# Substitutions in a minibinder against a SUKH-3 domain protein

The binder covered a mixed surface on its target, a SUKH-3 domain-containing protein from Fluviicola sp. A hydrophobic patch formed by helix and strand residues lay beside an acidic loop and the glycine- and proline-containing C-terminal tail, and a helical flank offered further aromatic and acidic side chains.

Target sequence: MQNVRLYLEQAGWYENRNIDISCMISEYEQLGFRIPNNFIQSFLMEYGNLRIEFRNDNESYSDIRINPDAGFQFIDSEYLAVLEKIVADNLLPIGSIHSDHLGLLVSFKGKFYLLGDDGIYHLGDDFLNVCETVFLQKPLIKIGGPN

Starting sequence of the 94-residue minibinder: SSDDDFKLDILFFSNIALAKIYKIYDELKEKGASEDELDEVLDKLLDAMVERFIDFFGIDLDDLDIDKDDLKEIFYKQFEKYKERMEKRKERKQ

This is the structural model for those sequences.
Amino acid sequence: MQNVRLYLEQAGWYENRNIDISCMISEYEQLGFRIPNNFIQSFLMEYGNLRIEFRNDNESYSDIRINPDAGFQFIDSEYLAVLEKIVADNLLPIGSIHSDHLGLLVSFKGKFYLLGDDGIYHLGDDFLNVCETVFLQKPLIKIGGPN
Amino acid sequence: SSDDDFKLDILFFSNIALAKIYKIYDELKEKGASEDELDEVLDKLLDAMVERFIDFFGIDLDDLDIDKDDLKEIFYKQFEKYKERMEKRKERKQ
């Protein structure tokens, strides 16, 4: 998927990117979320603070934001506990999708989820494939939430 | 049960909708809107939120033994908790 790499590079990503995430860790702790495990820390060090902009087929612009703060606007620790029971996994909010319209979460087992007002959906297990799924608006499997 | 379904509907809908409402409220506050102006805007936004919730889930309020004012009060209380959480987060970032 050459388009995913190009969009990441345009957002500021580069090979072996390794940013300081200490402020993100502090925010998770202060707001009562779980502390990221090694997988999630490595993910945030590589992709954190990126705003990945892309263009839909209908000429609309959209984005994926990898920023815990963008995720906190949708999810507090109490709501997260409900979502964790639904997906049977420990979760952290890590960003937003489509100009702050949807929440983005990652699990401690390395799975990514999309949160909407109608449910929670599995996005994928590999972040580059997650980006492709979002860019191409591929069908998603609803895991739970309102009927 | 229908009560459990209603609570789940509220939970998912509110967390997304309140984020949008807070963004508008906070932008107006930063531009110097008075408390009375903020109260008026919030009142109108919550009215719209009630209508969107009912339409989105196809809710029959009579079946739940509540009216639109009851639902609006639920959203008011949730907004106040949301606002407090966001303001605490801003203070920690200074």

All structures and all changes in binding described here were computed, and none was checked by experiment. Binder helix 1 lay across the hydrophobic patch, helix 2 met the acidic loop and tail, and helix 3 ran along the flank. Each design was made from the template, meaning the best design up to that point, and ranked against it for predicted binding. Substitutions were always in the binder and were carried forward only where stated.

## The acidic loop

The first design had isoleucine in place of Phe13, a helix 1 residue that only grazed target Asp117. It ranked far worse than the starting template, and no reliable bound arrangement emerged. So light a contact did not explain the loss; the ring may have supported the binder's own packing.

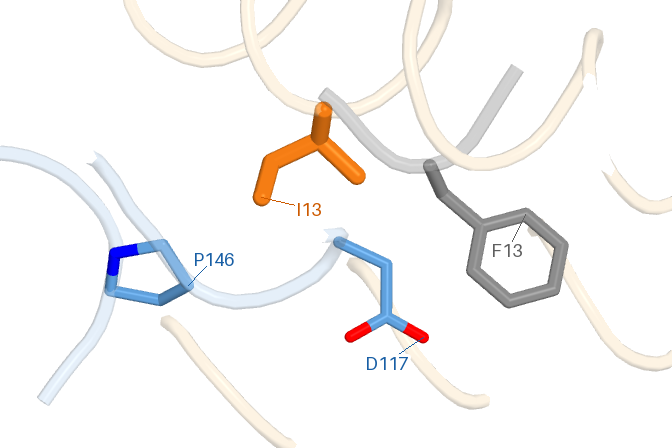
Isoleucine in place of Phe13 near target Asp117 and Pro146, with the old side chain gray, the new one orange and target residues blue. In every panel, a dashed line is a polar contact in that particular model; the description keeps to bonds found in a majority of the models.

On helix 2, leucine was put in place of Phe56, which rested against target Asp117 and Asp118. The ranking was essentially unchanged, and the template was kept. Leu56 only brushed Asp117, while binder Ile16 gained contact with target Gly116. An aromatic ring against these carboxylates apparently contributed little.

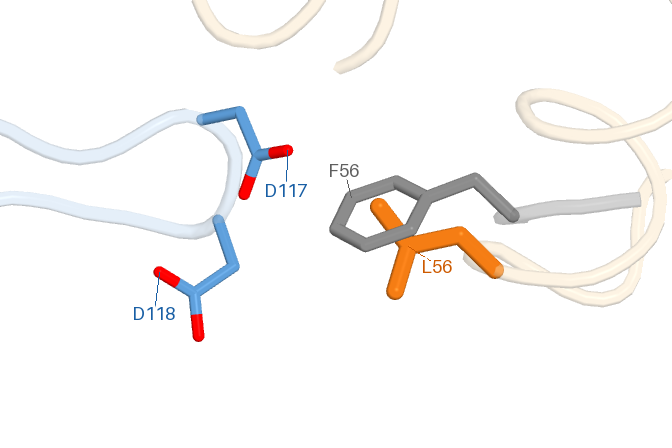
Leucine in place of Phe56, beside target Asp117 and Asp118.

## The helical flank and the tail

Histidine was introduced in place of Arg89 on helix 3. The arginine lay against target Asp69, forming a salt bridge to its side chain and a hydrogen bond to its backbone. This design ranked better and became the template. His89 hydrogen-bonded to Asp69 and packed against target Phe72, suggesting that a compact polar ring suited a spot where acidic and aromatic groups adjoined.

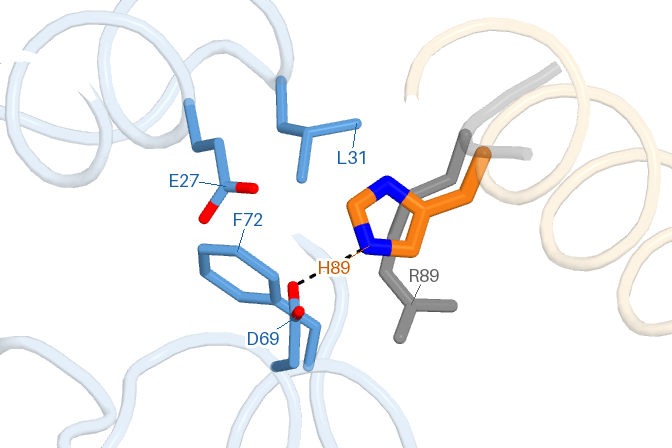
Histidine in place of Arg89, with target Glu27, Leu31, Asp69 and Phe72.

The next design carried leucine in place of Asp9, a helix 1 residue in marginal contact with target Pro146. It ranked far worse, even though Leu9 now packed against that proline. The contacts offered no explanation, although leucine may have been too bulky so close to the tail.

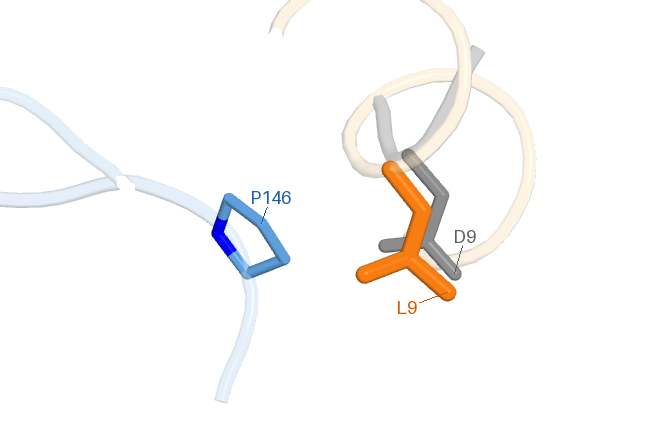
Leucine in place of Asp9, next to target Pro146.

Three substitutions were then combined: glutamine in place of Leu11, lysine in place of His89 and leucine in place of Arg92. On the target, Leu11 had covered Tyr79 and Val82, His89 had engaged Asp69 and Phe72, and Arg92 had skimmed Gln30 and Leu31. The combination ranked far worse. Lys89 formed a salt bridge with Asp69 and Leu92 settled against Gln30 and Leu31, but Gln11 lost Val82, and a salt bridge between binder Lys23 and target Asp100 disappeared. Reduced hydrophobic cover on helix 1 may have outweighed the new helix 3 contacts, although no substitution was isolated.

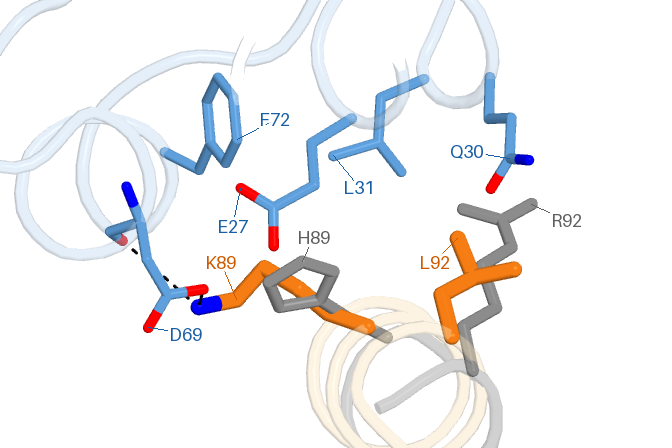
Lysine in place of His89 and leucine in place of Arg92, with target Gln30, Leu31, Asp69 and Phe72.

## The hydrophobic patch and the tail

Another design had methionine in place of Leu8 and threonine in place of both Phe12 and Phe57. All three original residues touched target Pro146, and Phe12 also reached into a pocket lined by target Tyr79, Leu83, Ile86, Leu115, Gly119 and Gly145. This design ranked far worse. The binder adopted a different pose, with Thr12 hydrogen-bonded to the backbone of target Ile120 and Ile143, and Met8 and Thr57 making only glancing contact. The loss of large nonpolar side chains probably undid the original fit.

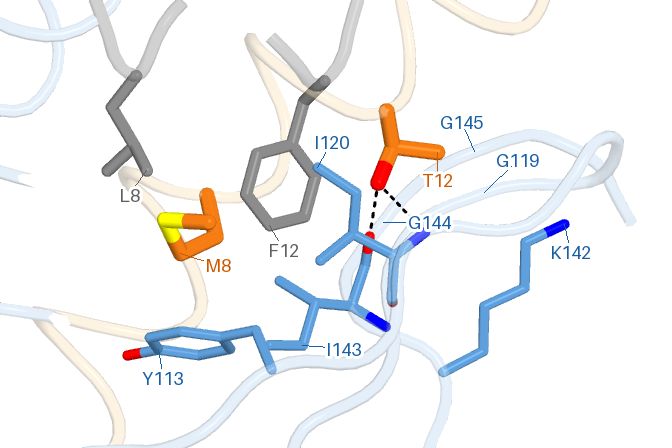
Threonine in place of Phe12 and methionine in place of Leu8 near target Gly119, Ile120 and Ile143, with the template laid onto the variant's pose.

Tyrosine in place of Leu8 altered a helix 1 side chain that lay on target Gly145 and Pro146. The result ranked far worse. Tyr8 kept those contacts and added a hydrogen bond to the Gly145 backbone, while binder Arg52 gained a salt bridge with target Asp117. These additions left the drop unexplained, though the larger ring may have fitted poorly.

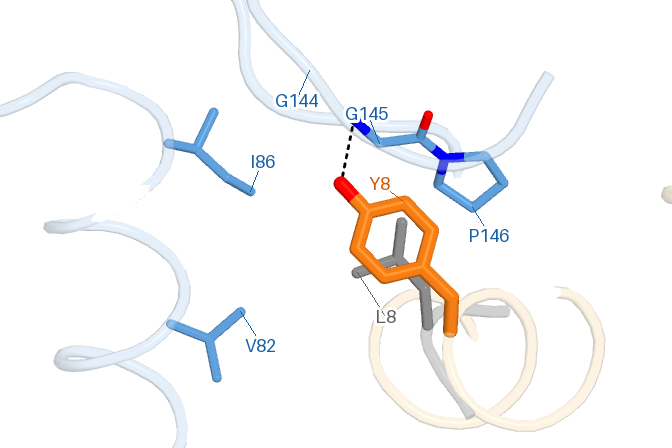
Tyrosine in place of Leu8, with target Val82, Ile86, Gly145 and Pro146.

Tyrosine was also tried in place of Phe12, the occupant of the pocket around target Leu83 and Leu115. It ranked far worse, and the binder could not be placed with confidence. Tyrosine differs only by a hydroxyl, so the pocket probably lacked the room or the hydrogen-bonding partner for that group.

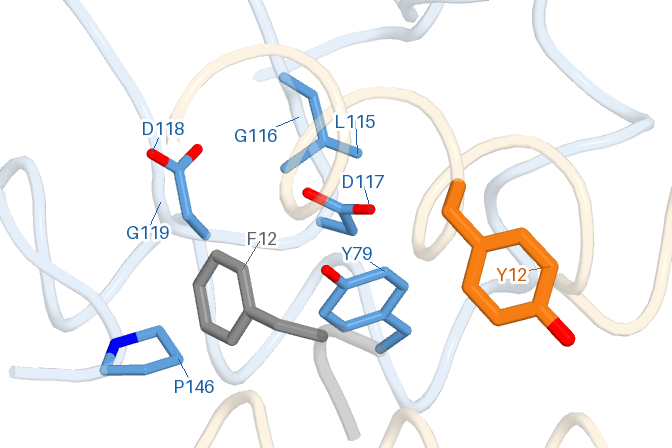
Tyrosine in place of Phe12, laid onto the template's pose near target Tyr79, Leu115 and Gly119.

## The polar rim

Lysine was put in place of Phe56, whose ring lay against target Asp117 and Asp118. This design ranked better, giving a template with both His89 and Lys56. The lysine still packed against Asp117 and also formed a salt bridge with it. Because leucine here had made no difference, the gain probably came from complementary charge more than from removal of the ring.

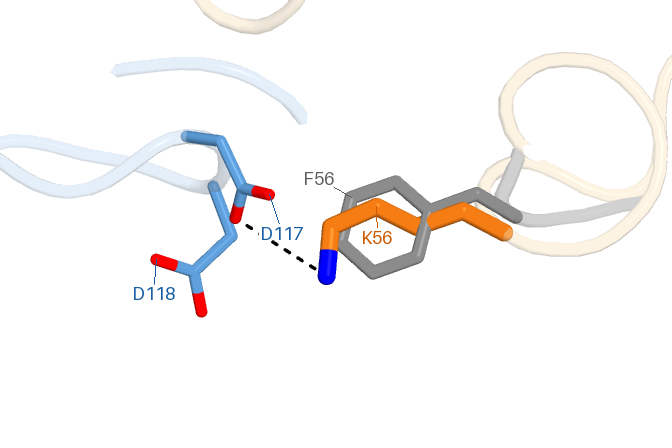
Lysine in place of Phe56, beside target Asp117 and Asp118.

On helix 3, asparagine was tested in place of Arg85, which hydrogen-bonded to the backbone of target Phe72 and leaned on target Asp76. The design ranked worse. Asn85 made no lasting contact with the target, although binder Phe12 picked up target Asp117. Asparagine was presumably too short to span the gap that arginine had crossed.

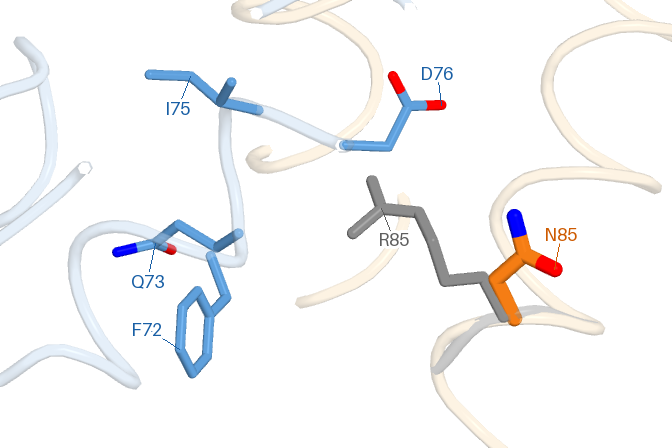
Asparagine in place of Arg85, with target Phe72, Gln73, Ile75 and Asp76.

Histidine in place of Asn15, a helix 1 residue resting on target Tyr79, ranked about level with the template and was not retained. His15 touched the same tyrosine, so the site appeared to accept either polar side chain.

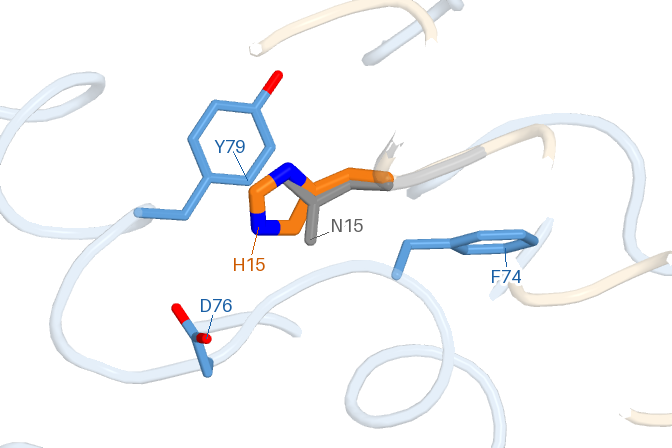
Histidine in place of Asn15, with target Phe74, Asp76 and Tyr79.

Near the end of helix 3, glutamine was put in place of Arg92, which scarcely reached target Gln30. The ranking hardly moved, and the template stood. Gln92 lightly touched target Gln30 and Leu31, and binder His89 gained contact with Leu31. Position 92 seemed too peripheral for this exchange to matter.

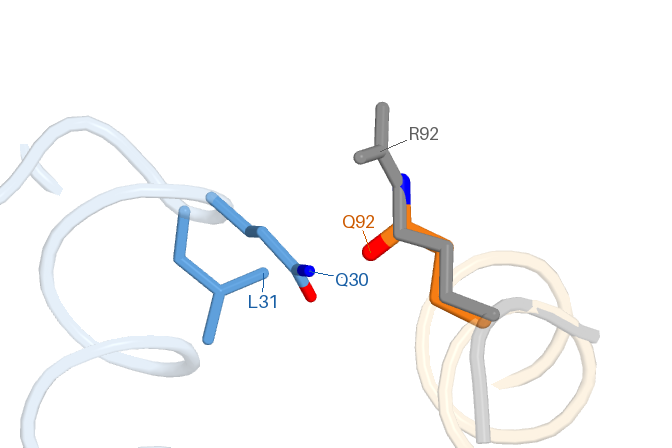
Glutamine in place of Arg92, near target Gln30 and Leu31.

## Helix 1 between the pocket, loop and tail

One design combined valine in place of Phe12, glutamine in place of Asn15 and histidine in place of Tyr82. Phe12 had filled the pocket, Asn15 had touched target Tyr79, and Tyr82 on helix 3 had hydrogen-bonded to the backbone of target Gln73. It ranked far worse. The pose shifted, Val12 reached only target Tyr79, Val82 and Leu83, and binder Leu8 left the tail. Gln15 gained hydrogen bonds to target Asp76, while His82 lacked the bond to Gln73. An underfilled pocket was a plausible cause, but the three effects could not be separated.

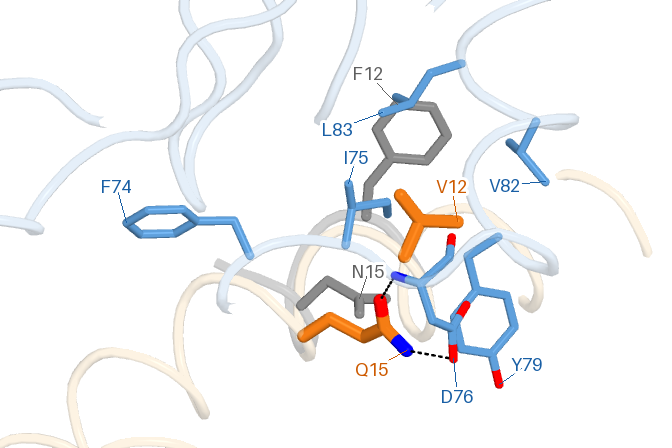
Valine in place of Phe12 and glutamine in place of Asn15 near target Asp76, Tyr79, Val82 and Leu83, with the template laid onto the variant's pose.

Methionine was next put in place of Phe13, which in this template packed against target Asp117. This design ranked far worse. Met13 made only faint contact with the aspartate, and binder Leu8 lost target Pro146. Since isoleucine had also fared badly, hydrophobic character alone seemed insufficient; the flat, rigid ring may have helped to seat helix 1.

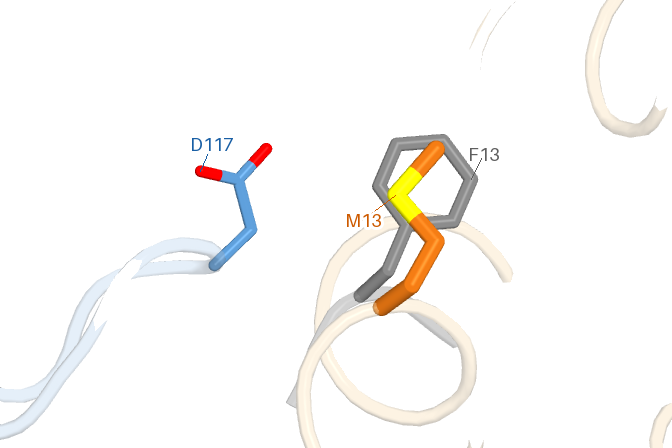
Methionine in place of Phe13, beside target Asp117.

Glutamate in place of Phe13 exchanged the same ring beside target Asp117 for a carboxylate. The design ranked far worse. Glu13 held no stable contact, and the binder shifted, separating its Leu8, Leu11 and Phe12 from target Pro146, Val82 and Tyr79, respectively. New salt bridges from binder Asp4 and Lys7 to target Lys85 and Glu78 did not compensate. Repulsion from the acidic loop may have compounded the loss of the ring.

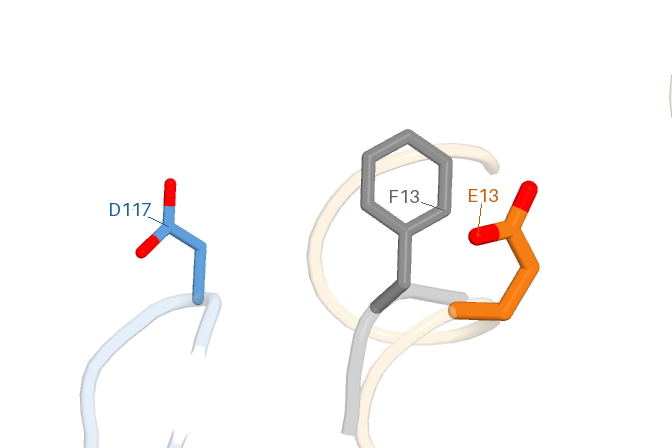
Glutamate in place of Phe13, beside target Asp117.

A further design carried glutamine in place of Leu8, isoleucine in place of Phe12 and leucine in place of Lys56. The original residues had contacted the target's tail, pocket and Asp117, respectively. It ranked far worse and yielded no dependable model of the complex. Removing the pocket ring, a nonpolar tail contact and a salt bridge together probably left too little to orient the binder.

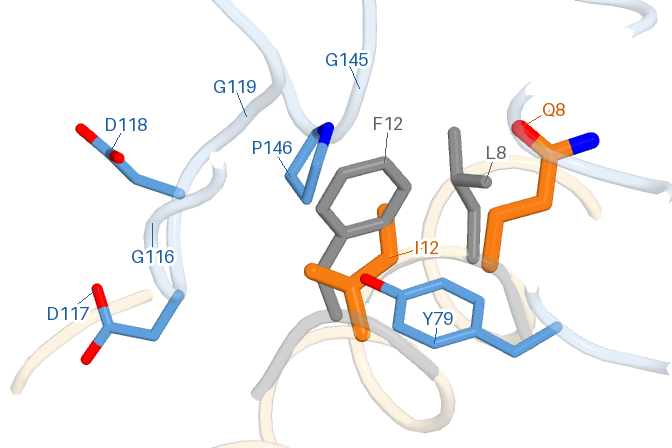
Isoleucine in place of Phe12 and glutamine in place of Leu8, laid onto the template's pose near target Tyr79, Gly119, Gly145 and Pro146.

With tryptophan in place of Phe12, which sat among target Leu83, Ile86 and Leu115, the design ranked far worse. Its position on the target remained uncertain. Together with the tyrosine result, this suggested a pocket that could not readily take anything larger than phenylalanine.

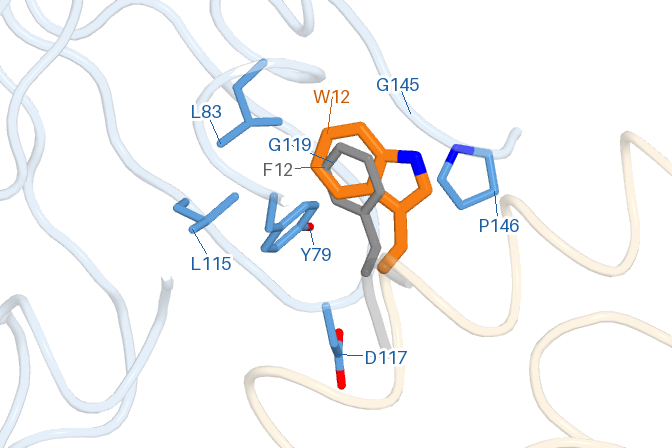
Tryptophan in place of Phe12, with target Tyr79, Leu83, Leu115 and Pro146.

Glutamine in place of Asp5, alanine in place of Asp9 and histidine in place of Asn15 were introduced together on helix 1. Asp5 had made no persistent contact, Asp9 had grazed target Pro146, and Asn15 had rested on target Tyr79. This design ranked better and became the template. Gln5 lay against target Asn147 and hydrogen-bonded to its backbone, Ala9 packed against Pro146, and His15 touched target Phe74 as well as Tyr79. Binder Phe12 also gained target Ile120, and binder Phe13 formed a backbone-to-backbone hydrogen bond with target Asp117.

His15 alone had been neutral, so the benefit probably involved position 5, position 9 or the combination. Alanine may have fitted where leucine had been too large, and removing two negative charges may have eased the approach to an acidic surface.

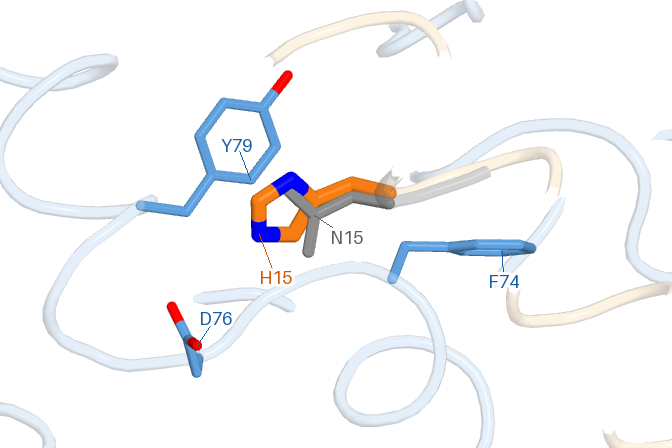
Histidine in place of Asn15, among target Phe74, Asp76 and Tyr79.

## The whole interface

That design was the best overall and ranked far better than the start, with a confidently predicted interface. It carried glutamine in place of Asp5, alanine in place of Asp9, histidine in place of both Asn15 and Arg89, and lysine in place of Phe56.

Final sequence: SSDDQFKLAILFFSHIALAKIYKIYDELKEKGASEDELDEVLDKLLDAMVERFIDKFGIDLDDLDIDKDDLKEIFYKQFEKYKERMEKHKERKQ

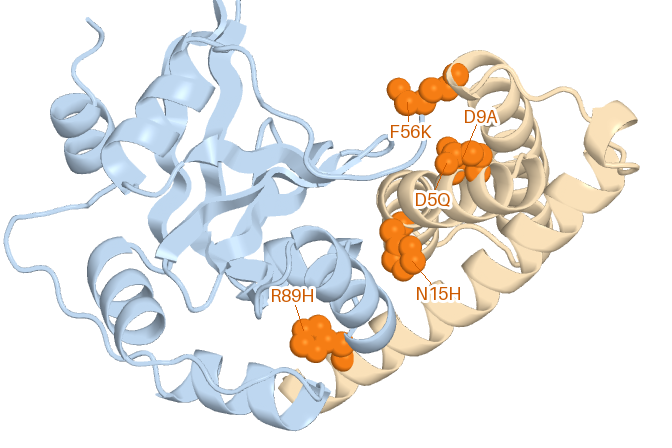
The final complex, with the target pale blue, the binder pale orange and side chains that differ from the start shown as orange spheres.

The predictions favored a binder anchored by helix 1, with phenylalanine at position 12 in the hydrophobic pocket and another at position 13 beside the acidic loop. Every design that replaced either ranked far worse. Leucines at 8 and 11 and phenylalanine at 57 completed the nonpolar cover of the patch and tail, although 11 and 57 were changed only in combinations. Near the tail, glutamine at 5 and a small residue at 9 were favored as part of a set.

Around this core, the predictions favored a positive side chain at 56 facing target Asp117, a long arginine at 85 reaching the backbone of target Phe72, and histidine at 89 between target Asp69 and Phe72. Positions 15 and 92 tolerated histidine and glutamine, respectively. The changes to avoid, by these computations, were resizing the ring at 12, putting an aliphatic or acidic residue at 13, shortening 85, and adding bulk at 8 or 9, even where the model showed extra contacts.